The target, an ASCH domain-containing protein from Clostridia: MKAITLYEPWATLVAMGEKKIETRSWATSYRGPLAIHAAASMPKWVRELCPKFAKILKIKDYNGSWLYYLEHGTGPFGKVVATCDLVACLPIRTKDELNEMAYADMGENWYVIDGNEYHFGDYTPGRYAWILKNIKPLPEPIPAKGMQRIWNWNNERMCKG

The starting design, an 88-residue minibinder: DDDEEEKKKFVRKLYKKLFMALMQIFKAYGYKYGPDFPGGDDEDEKEEYYEKLFKLAHKLVKYILKKVFGVDDDLLDFLFGDDDDDDR

The two are predicted to dock like this:
């Protein structure tokens, strides 16, 4: 199965269904099953975003939240957390910062990004919006060594030991 | 004060809806008749077109809010900025 690696909290946001669009500076022609892998580390600048994401999600008790635990090193780091389908890869053409909206090119129509989704990606024009469907969180995250870009995830169980 | 905040929220919501509608109309039109036409290969022309569309939609929404919905100029300037560069 193909996989991509995201930093937490974005990987868990996908697994929860709160994030349905991944943004990248590069396009892909791949369509089909895609595993969402949480990076093994979380840079300091990403950790510092966790309270902001809690605010966006309207979490009342931050210290009891999954984002607080991620900020303090507890989470599915280095594990596949969900599977989904990559159904489209759309160029981002314009961003309306005033209204917190982005517009990806779907030919005759815009694919409009708004609400919380706008805050869960980099919608700078010239980047690409990867549209995810059929997101299925794994009941138990599966350890995997991530790689750059799209990589091949082999979901073989380790042999004994 | 509560009424003023509700008015600002309503105007922002209305602006967003109107802006989306215009952007979609312009996209569909440009796809059929403009530089966005399938088979077009000039990315600089498309980029210039999208920039013009964004600016036009923004101006039209402000105009509609003022003329159709009676939103005063002070509120429009506060929420969406002044159009002093485009004076006639």
């Amino acid at each position: 199965m193909k996989a991509i690696t995201l930093y937490e909290p974005w990987a868990t946001l996908v697994a929860m269904g709160e994030k349905k669009i991944e943004t990248r500076s590069w396009a892909t022609s791949y369509r089909g099953p895609l595993a969402i892998h949480a990076a093994a580390s979380m840079p300091k600048w990403v950790r510092e975003l966790c309270p902001k994401f809690a605010k966006i999600l309207k979490i009342k008790d931050y210290n009891g939240s999954w984002l607080y635990y991620l900020e303090h090193g507890t989470g599915p780091f280095g594990k596949v957390v969900a599977t989904c389908d990559l159904v489209a890869c759309l160029p981002i053409r314009t961003k309306d910062e005033l209204n917190e909206m982005a517009y990806a090119d779907m030919g005759e129509n815009w694919y409009v990004i708004d609400g919380n989704e706008y805050h869960f990606g980099d919608y700078t024009p010239g980047r690409y919006a990867w549209i995810l469907k059929n997101i299925k969180p794994l009941p138990e995250p599966i350890p995997a060594k991530g790689m750059q870009r799209i990589w091949n995830w082999n979901n073989e169980r380790m042999c004994k030991g | 004060d509560d009424d003023e905040e509700e008015k600002k929220k309503f105007v922002r919501k209305l602006y967003k809806k109107l802006f989306m509608a215009l952007m979609q109309i312009f996209k569909a039109y440009g796809y059929k008749y403009g530089p966005d036409f399938p088979g077009g290969d000039d990315e600089d022309e498309k980029e210039e077109y999208y920039e013009k569309l964004f600016k036009l939609a923004h101006k039209l929404v402000k105009y509609i809010l003022k003329k159709v919905f009676g939103v005063d100029d002070d509120l429009l300037d506060f929420l969406f900025g002044d159009d002093d560069d485009d004076d006639r």

The site is a stretch of strands and loops between target residues P91 and Y128. It offers hydrophobic side chains, including M101, Y103, W110 and V112, along with charged ones such as R93, D96, D105, E108 and D114. The binder meets it mainly with its first two helices.

Every structure and outcome here is a computational prediction, judged at the interface, and none is a measurement. Each mutant is compared with the parent sequence, meaning the best design so far, and replacements are always in the binder.

## Position 27

Would K27->Y disrupt binding to the target? Yes, predicted binding is severely disrupted. Binder K27 forms a salt bridge with target D105, hydrogen-bonds to the G107 backbone and lies against N109 and W110. The mutant has no reliable placement, and tyrosine's lack of charge may be part of the reason.

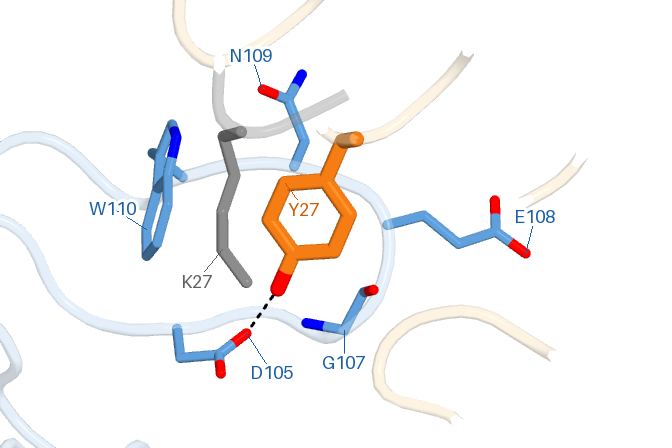
K27->Y, with the old side chain in gray, the new in orange, and target D105, G107, N109 and W110 in blue. Each close-up shows one of several predicted models, with close polar atoms joined by dashes; the description keeps to bonds found in a majority of the models.

## Positions 15 and 50

Are Y15->K and Y50->R tolerated without loss of affinity? No, predicted affinity falls. Binder Y15 rests on target N99, while binder Y50 touches target R93 and W110 and hydrogen-bonds to D105. An arginine beside R93 could be repelled, but the mutant's pose is uncertain and either replacement could be responsible.

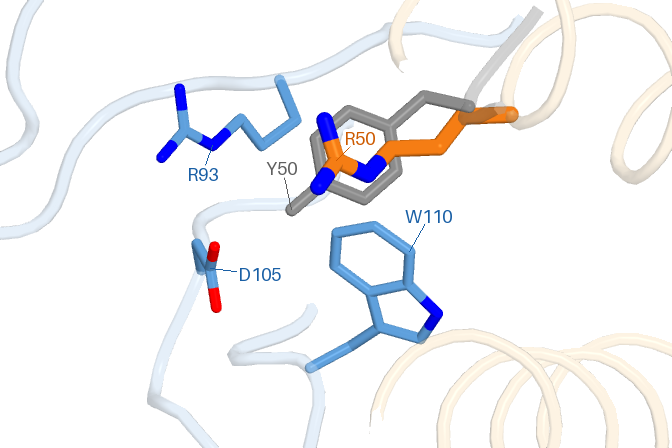
Y50->R beside target R93, D105 and W110.

## Positions 27 and 31

Would you expect K27->M with Y31->E to help this binder engage the target? No, the pair is predicted to hinder it greatly. Methionine cannot keep the salt bridge to target D105, and glutamate puts an acid where the tyrosine lay against target G107 and E108. Both plausibly suit this acidic loop poorly, and no convincing complex emerges.

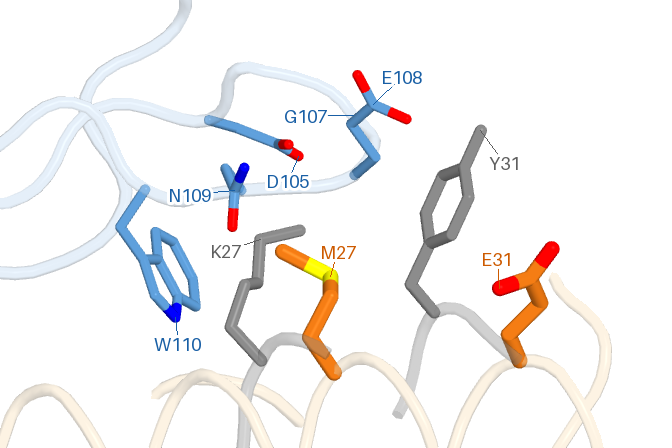
K27->M and Y31->E near target D105, G107, E108 and W110.

## Positions 20 and 27

Would M20->N with K27->L disrupt binding? Yes, modelled binding is far worse. Asparagine brings a polar group to where methionine touched hydrophobic target M101 and V112, and leucine offers no charge to target D105. Either could explain why the binder finds no dependable pose.

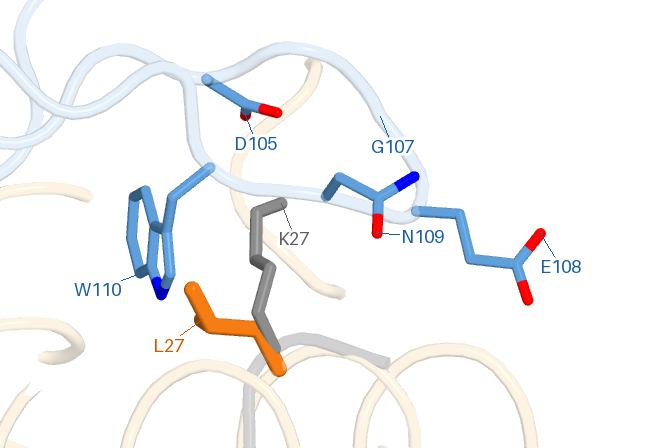
K27->L, overlaid on the parent's pose, near target D105, G107, N109 and W110.

## Position 32

Is K32->Y tolerated without loss of affinity? No, the predicted loss is large. Binder K32 pairs with target E108, and with tyrosine there the binder cannot be placed with confidence. The starting design seems to depend on positive charge facing this loop.

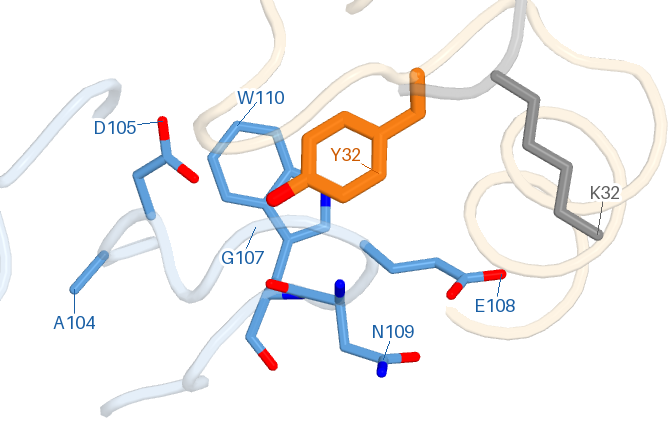
K32->Y, overlaid on the parent's pose, near target G107, E108 and N109.

## Positions 31 and 43

Should Y31->L with E43->M help engagement? No, the pair is expected to hinder it. The binder gives up the ring that lay on target G107 and E108, and the acid that paired with target R93. The new pose is uncertain, and the two effects cannot be separated.

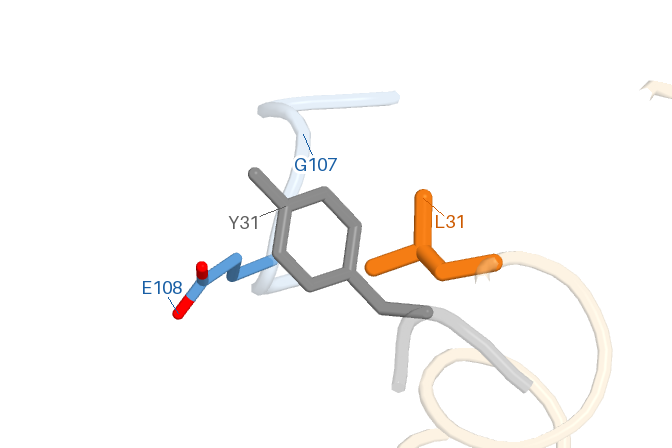
Y31->L beside target G107 and E108.

## Positions 43 and 50

Would E43->R with Y50->T disrupt binding? Yes, the prediction is much poorer. Arginine reverses the charge that attracted target R93, while threonine is probably too short to span target R93 and W110 as tyrosine does. No trustworthy pose is available to check either idea.

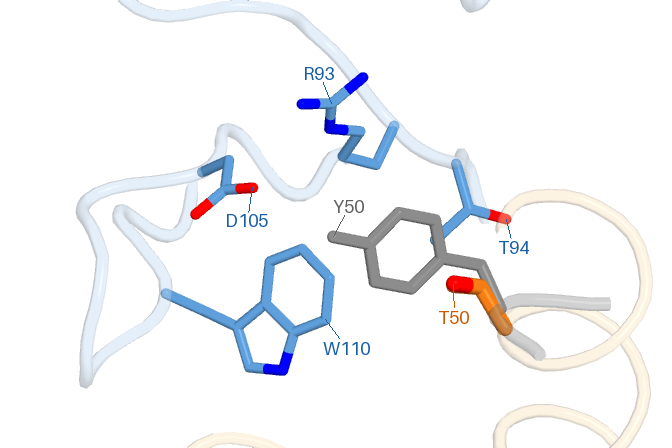
Y50->T among target R93, T94, D105 and W110.

## Positions 31 and 32

Can the binder take Y31->D and K32->Q without losing affinity? No, computed affinity drops. Target E108 had a ring against it and a lysine to pair with, and is now offered an acid and a neutral amide. A poorer charge match is a reasonable guess, though the binding mode is unresolved.

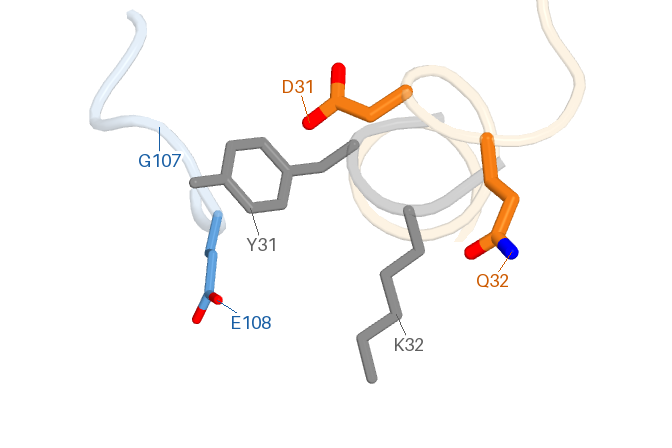
Y31->D and K32->Q beside target G107 and E108.

## Positions 27 and 36

Would you expect K27->Y with D36->H to help? No, predicted engagement suffers badly. Binder D36 sits near the like charge of target D105, so histidine might ease a repulsion. Yet the lysine's salt bridge to D105 goes too, and as with K27->Y alone, no clear pose results.

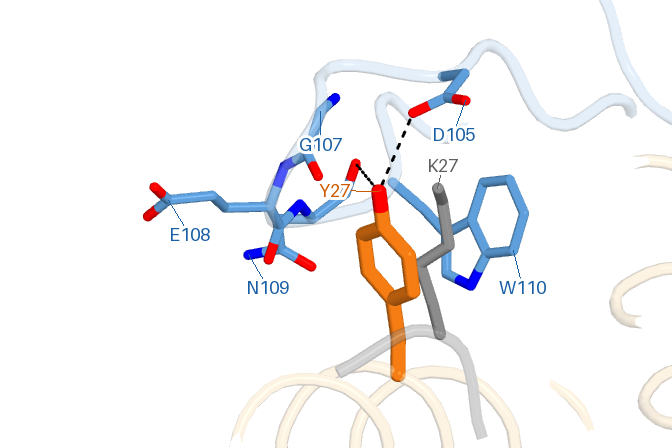
K27->Y near target D105, G107, N109 and W110.

## Positions 15 and 20

Would Y15->D with M20->A disrupt binding? Yes, and severely, by prediction. Both side chains shrink, removing the ring that met target N99 and most of the bulk that covered target M101 and V112. Lost packing is a likely cause, although the mutant cannot be reliably positioned.

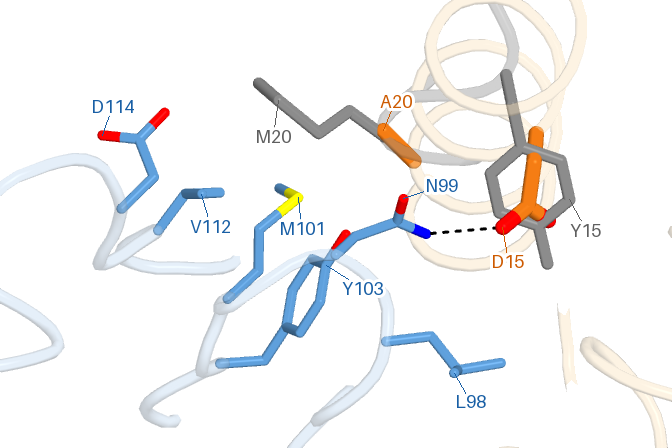
Y15->D and M20->A near target N99, M101 and V112.

## Positions 23 and 43

Are M23->A and E43->A tolerated without loss of affinity? Yes, predicted affinity is about unchanged. Binder A23 keeps the backbone hydrogen bond to target W110 but loses methionine's packing against Y103 and W110. The salt bridge to target R93 also goes, and binder Y50 lets go of target R93 and D105. Binder F54 shifts from target D96 onto Y103 and W110, which may compensate. With no gain, the starting design remains the parent sequence.

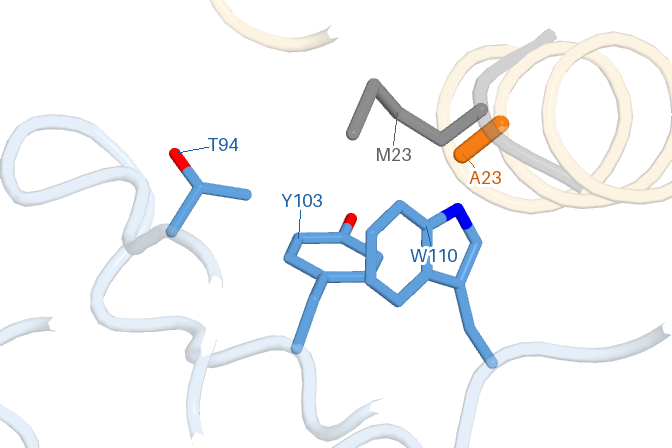
M23->A beside target T94, Y103 and W110.

## Positions 19 and 20

Would you expect F19->T with M20->I to help engagement? Yes, the pair is predicted to help. Isoleucine keeps methionine's contacts with target M101 and V112, perhaps benefiting from its lower flexibility. Threonine only grazes target D96, N99 and Y103, whereas phenylalanine leaned on Y103, and binder Y50 loses its hydrogen bond to target D105. The contacts do not readily explain the gain. Both replacements enter the parent sequence.

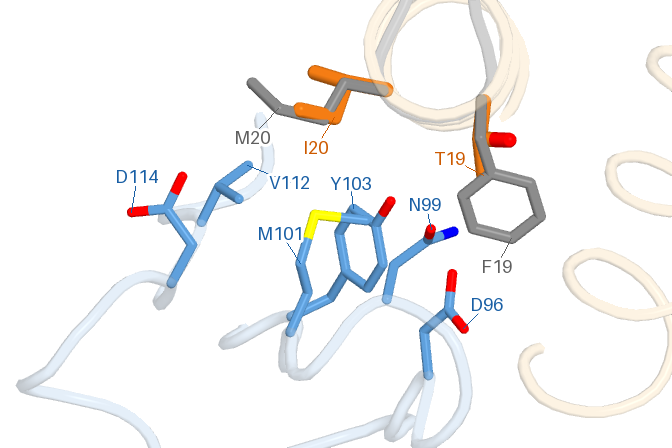
F19->T and M20->I among target D96, N99, M101, Y103 and V112.

## Positions 27 and 80

Would K27->R with F80->Y disrupt binding? Yes, modelled binding is far weaker. Arginine keeps the salt bridge to target D105 and the hydrogen bond to G107, and tyrosine sits more fully on target L98 than phenylalanine did. However, a backbone hydrogen bond between binder A28 and target E108 disappears. The larger arginine may disturb the fit against this loop, though the blame cannot be assigned to it alone.

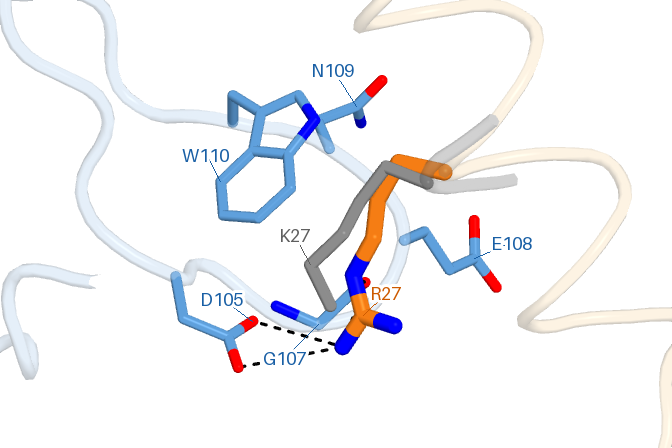
K27->R among target D105, G107, E108, N109 and W110.

## Positions 27 and 54

Are K27->Y and F54->R tolerated together? No, affinity is predicted to fall. Tyrosine trades the salt bridge with target D105 for a hydrogen bond, and binder A28 again loses its bond to target E108. Arginine retains the contact with target D96 and adds hydrogen bonds to T94 and the K95 backbone. These gains, with extra packing on target T94 and L98, apparently fail to offset the losses.

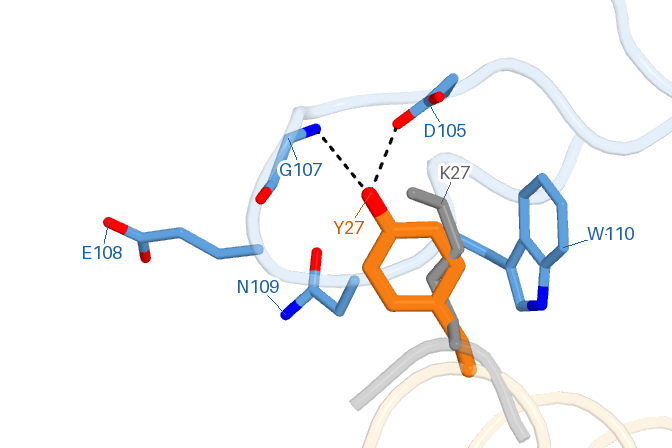
K27->Y among target D105, G107, E108, N109 and W110.

## Positions 47 and 79

Should E47->N with L79->M help the binder engage? Yes, computed engagement improves. Glutamate rested on target P125, whereas asparagine lies against target R93 and hydrogen-bonds to it. Leucine only brushed target L98, and methionine makes no lasting contact. The new bond is the more visible explanation, though neither replacement is tested alone. Both are carried forward.

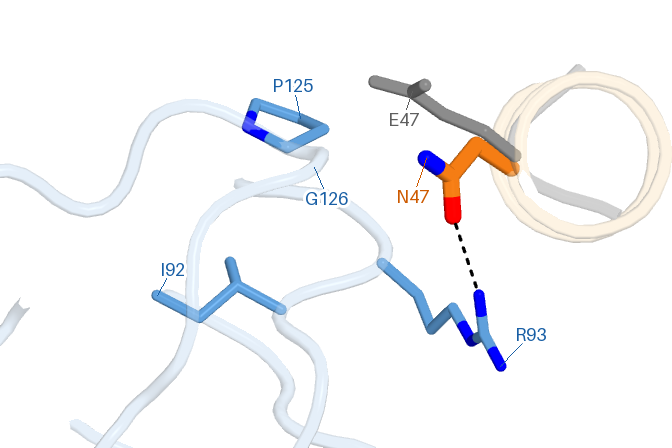
E47->N near target I92, R93, P125 and G126.

## Position 15

Would Y15->H disrupt binding? No, it enhances predicted binding. Tyrosine simply lay against target N99, while histidine hydrogen-bonds to it, so a compact polar ring seems to suit this asparagine. Elsewhere, binder K16 reaches target N99, binder F54 meets target T94, and binder H58 hydrogen-bonds to target D96. H15 joins the parent sequence.

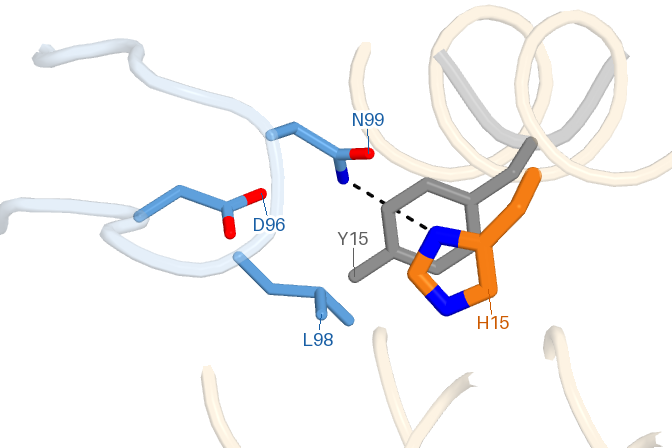
Y15->H beside target D96, L98 and N99.

## Positions 12 and 80

Are R12->V and F80->S tolerated without loss of affinity? Yes, modelled affinity stays about level. Before and after, these positions only skim target N99 and L98 respectively, which probably explains the tolerance. Binder H15 gains contact with target L98, while other contacts lapse, including the bond between binder A28 and target E108. Losing that bond is therefore not always costly. Neither replacement is kept.

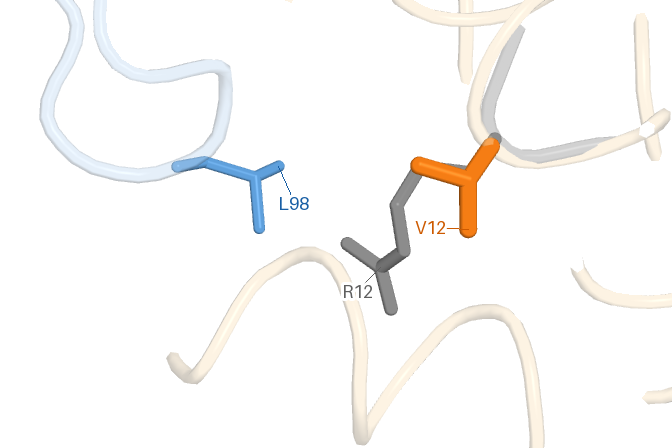
R12->V with target L98.

## Positions 43 and 54

Would you expect E43->H with F54->L to help engagement? Yes, the prediction improves. Histidine gives up the salt bridge with target R93, but hydrogen-bonds to R93 and Y128 and nestles against P91 and Y128. Leucine keeps the contact with target D96 while leaving T94, as binder E51 also loses its bond to T94. Binder K46 now pairs with target D105, and binder N47 reaches target P125. The broader contact may explain the gain, which belongs to the pair, and both are kept.

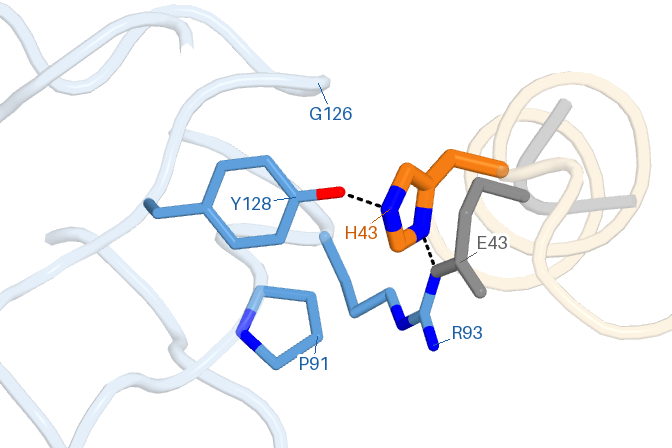
E43->H among target P91, R93, G126 and Y128.

## What this target wants

The best design carries Y15->H, F19->T, M20->I, E43->H, E47->N, F54->L and L79->M. It is predicted to bind far better than the start, with a confidently modelled interface.

Its sequence: DDDEEEKKKFVRKLHKKLTIALMQIFKAYGYKYGPDFPGGDDHDEKNEYYEKLLKLAHKLVKYILKKVFGVDDDLLDFMFGDDDDDDR

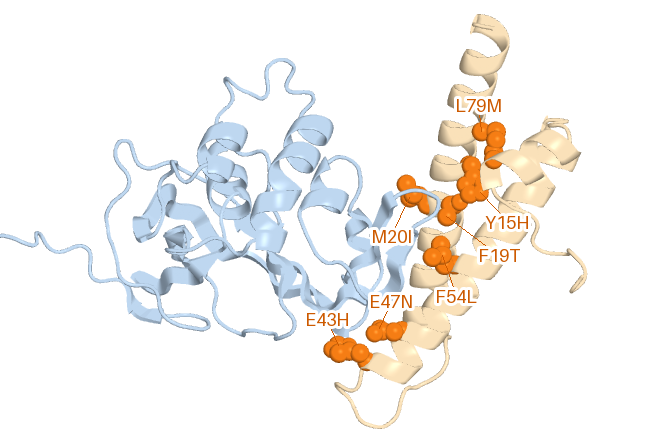
The final complex, with the target in pale blue, the binder in pale orange, and side chains that differ from the start as orange spheres.

On the binder's first helix, the predictions favor lysine at 27, joining target D105, G107, N109 and W110. Every mutant that replaces it fares worse, although only tyrosine is tried alone. They also favor a hydrogen-bonding histidine at 15 for target N99, and a substantial hydrophobic side chain such as isoleucine at 20 for target M101 and V112. Binder Y31 and K32 are worth keeping near target E108, even though K32 is not among the final contacts. Binder K16 pairs with target D114, while binder M23 and Q24 hold target W110.

On the second helix, the favored arrangement surrounds target R93 with histidine at 43, asparagine at 47 and tyrosine at 50, while leucine at 54 and histidine at 58 meet target D96. Binder positions 12, 23 and 80 appear to accept smaller side chains in the combinations tried.

The predictions argue against removing positive charge or adding acids near target D105 and E108, against small or polar residues at binder position 20, and against charged residues at 15 or giving up the ring at 50. Most of these cautions rest on paired replacements, so they are less certain for any single position.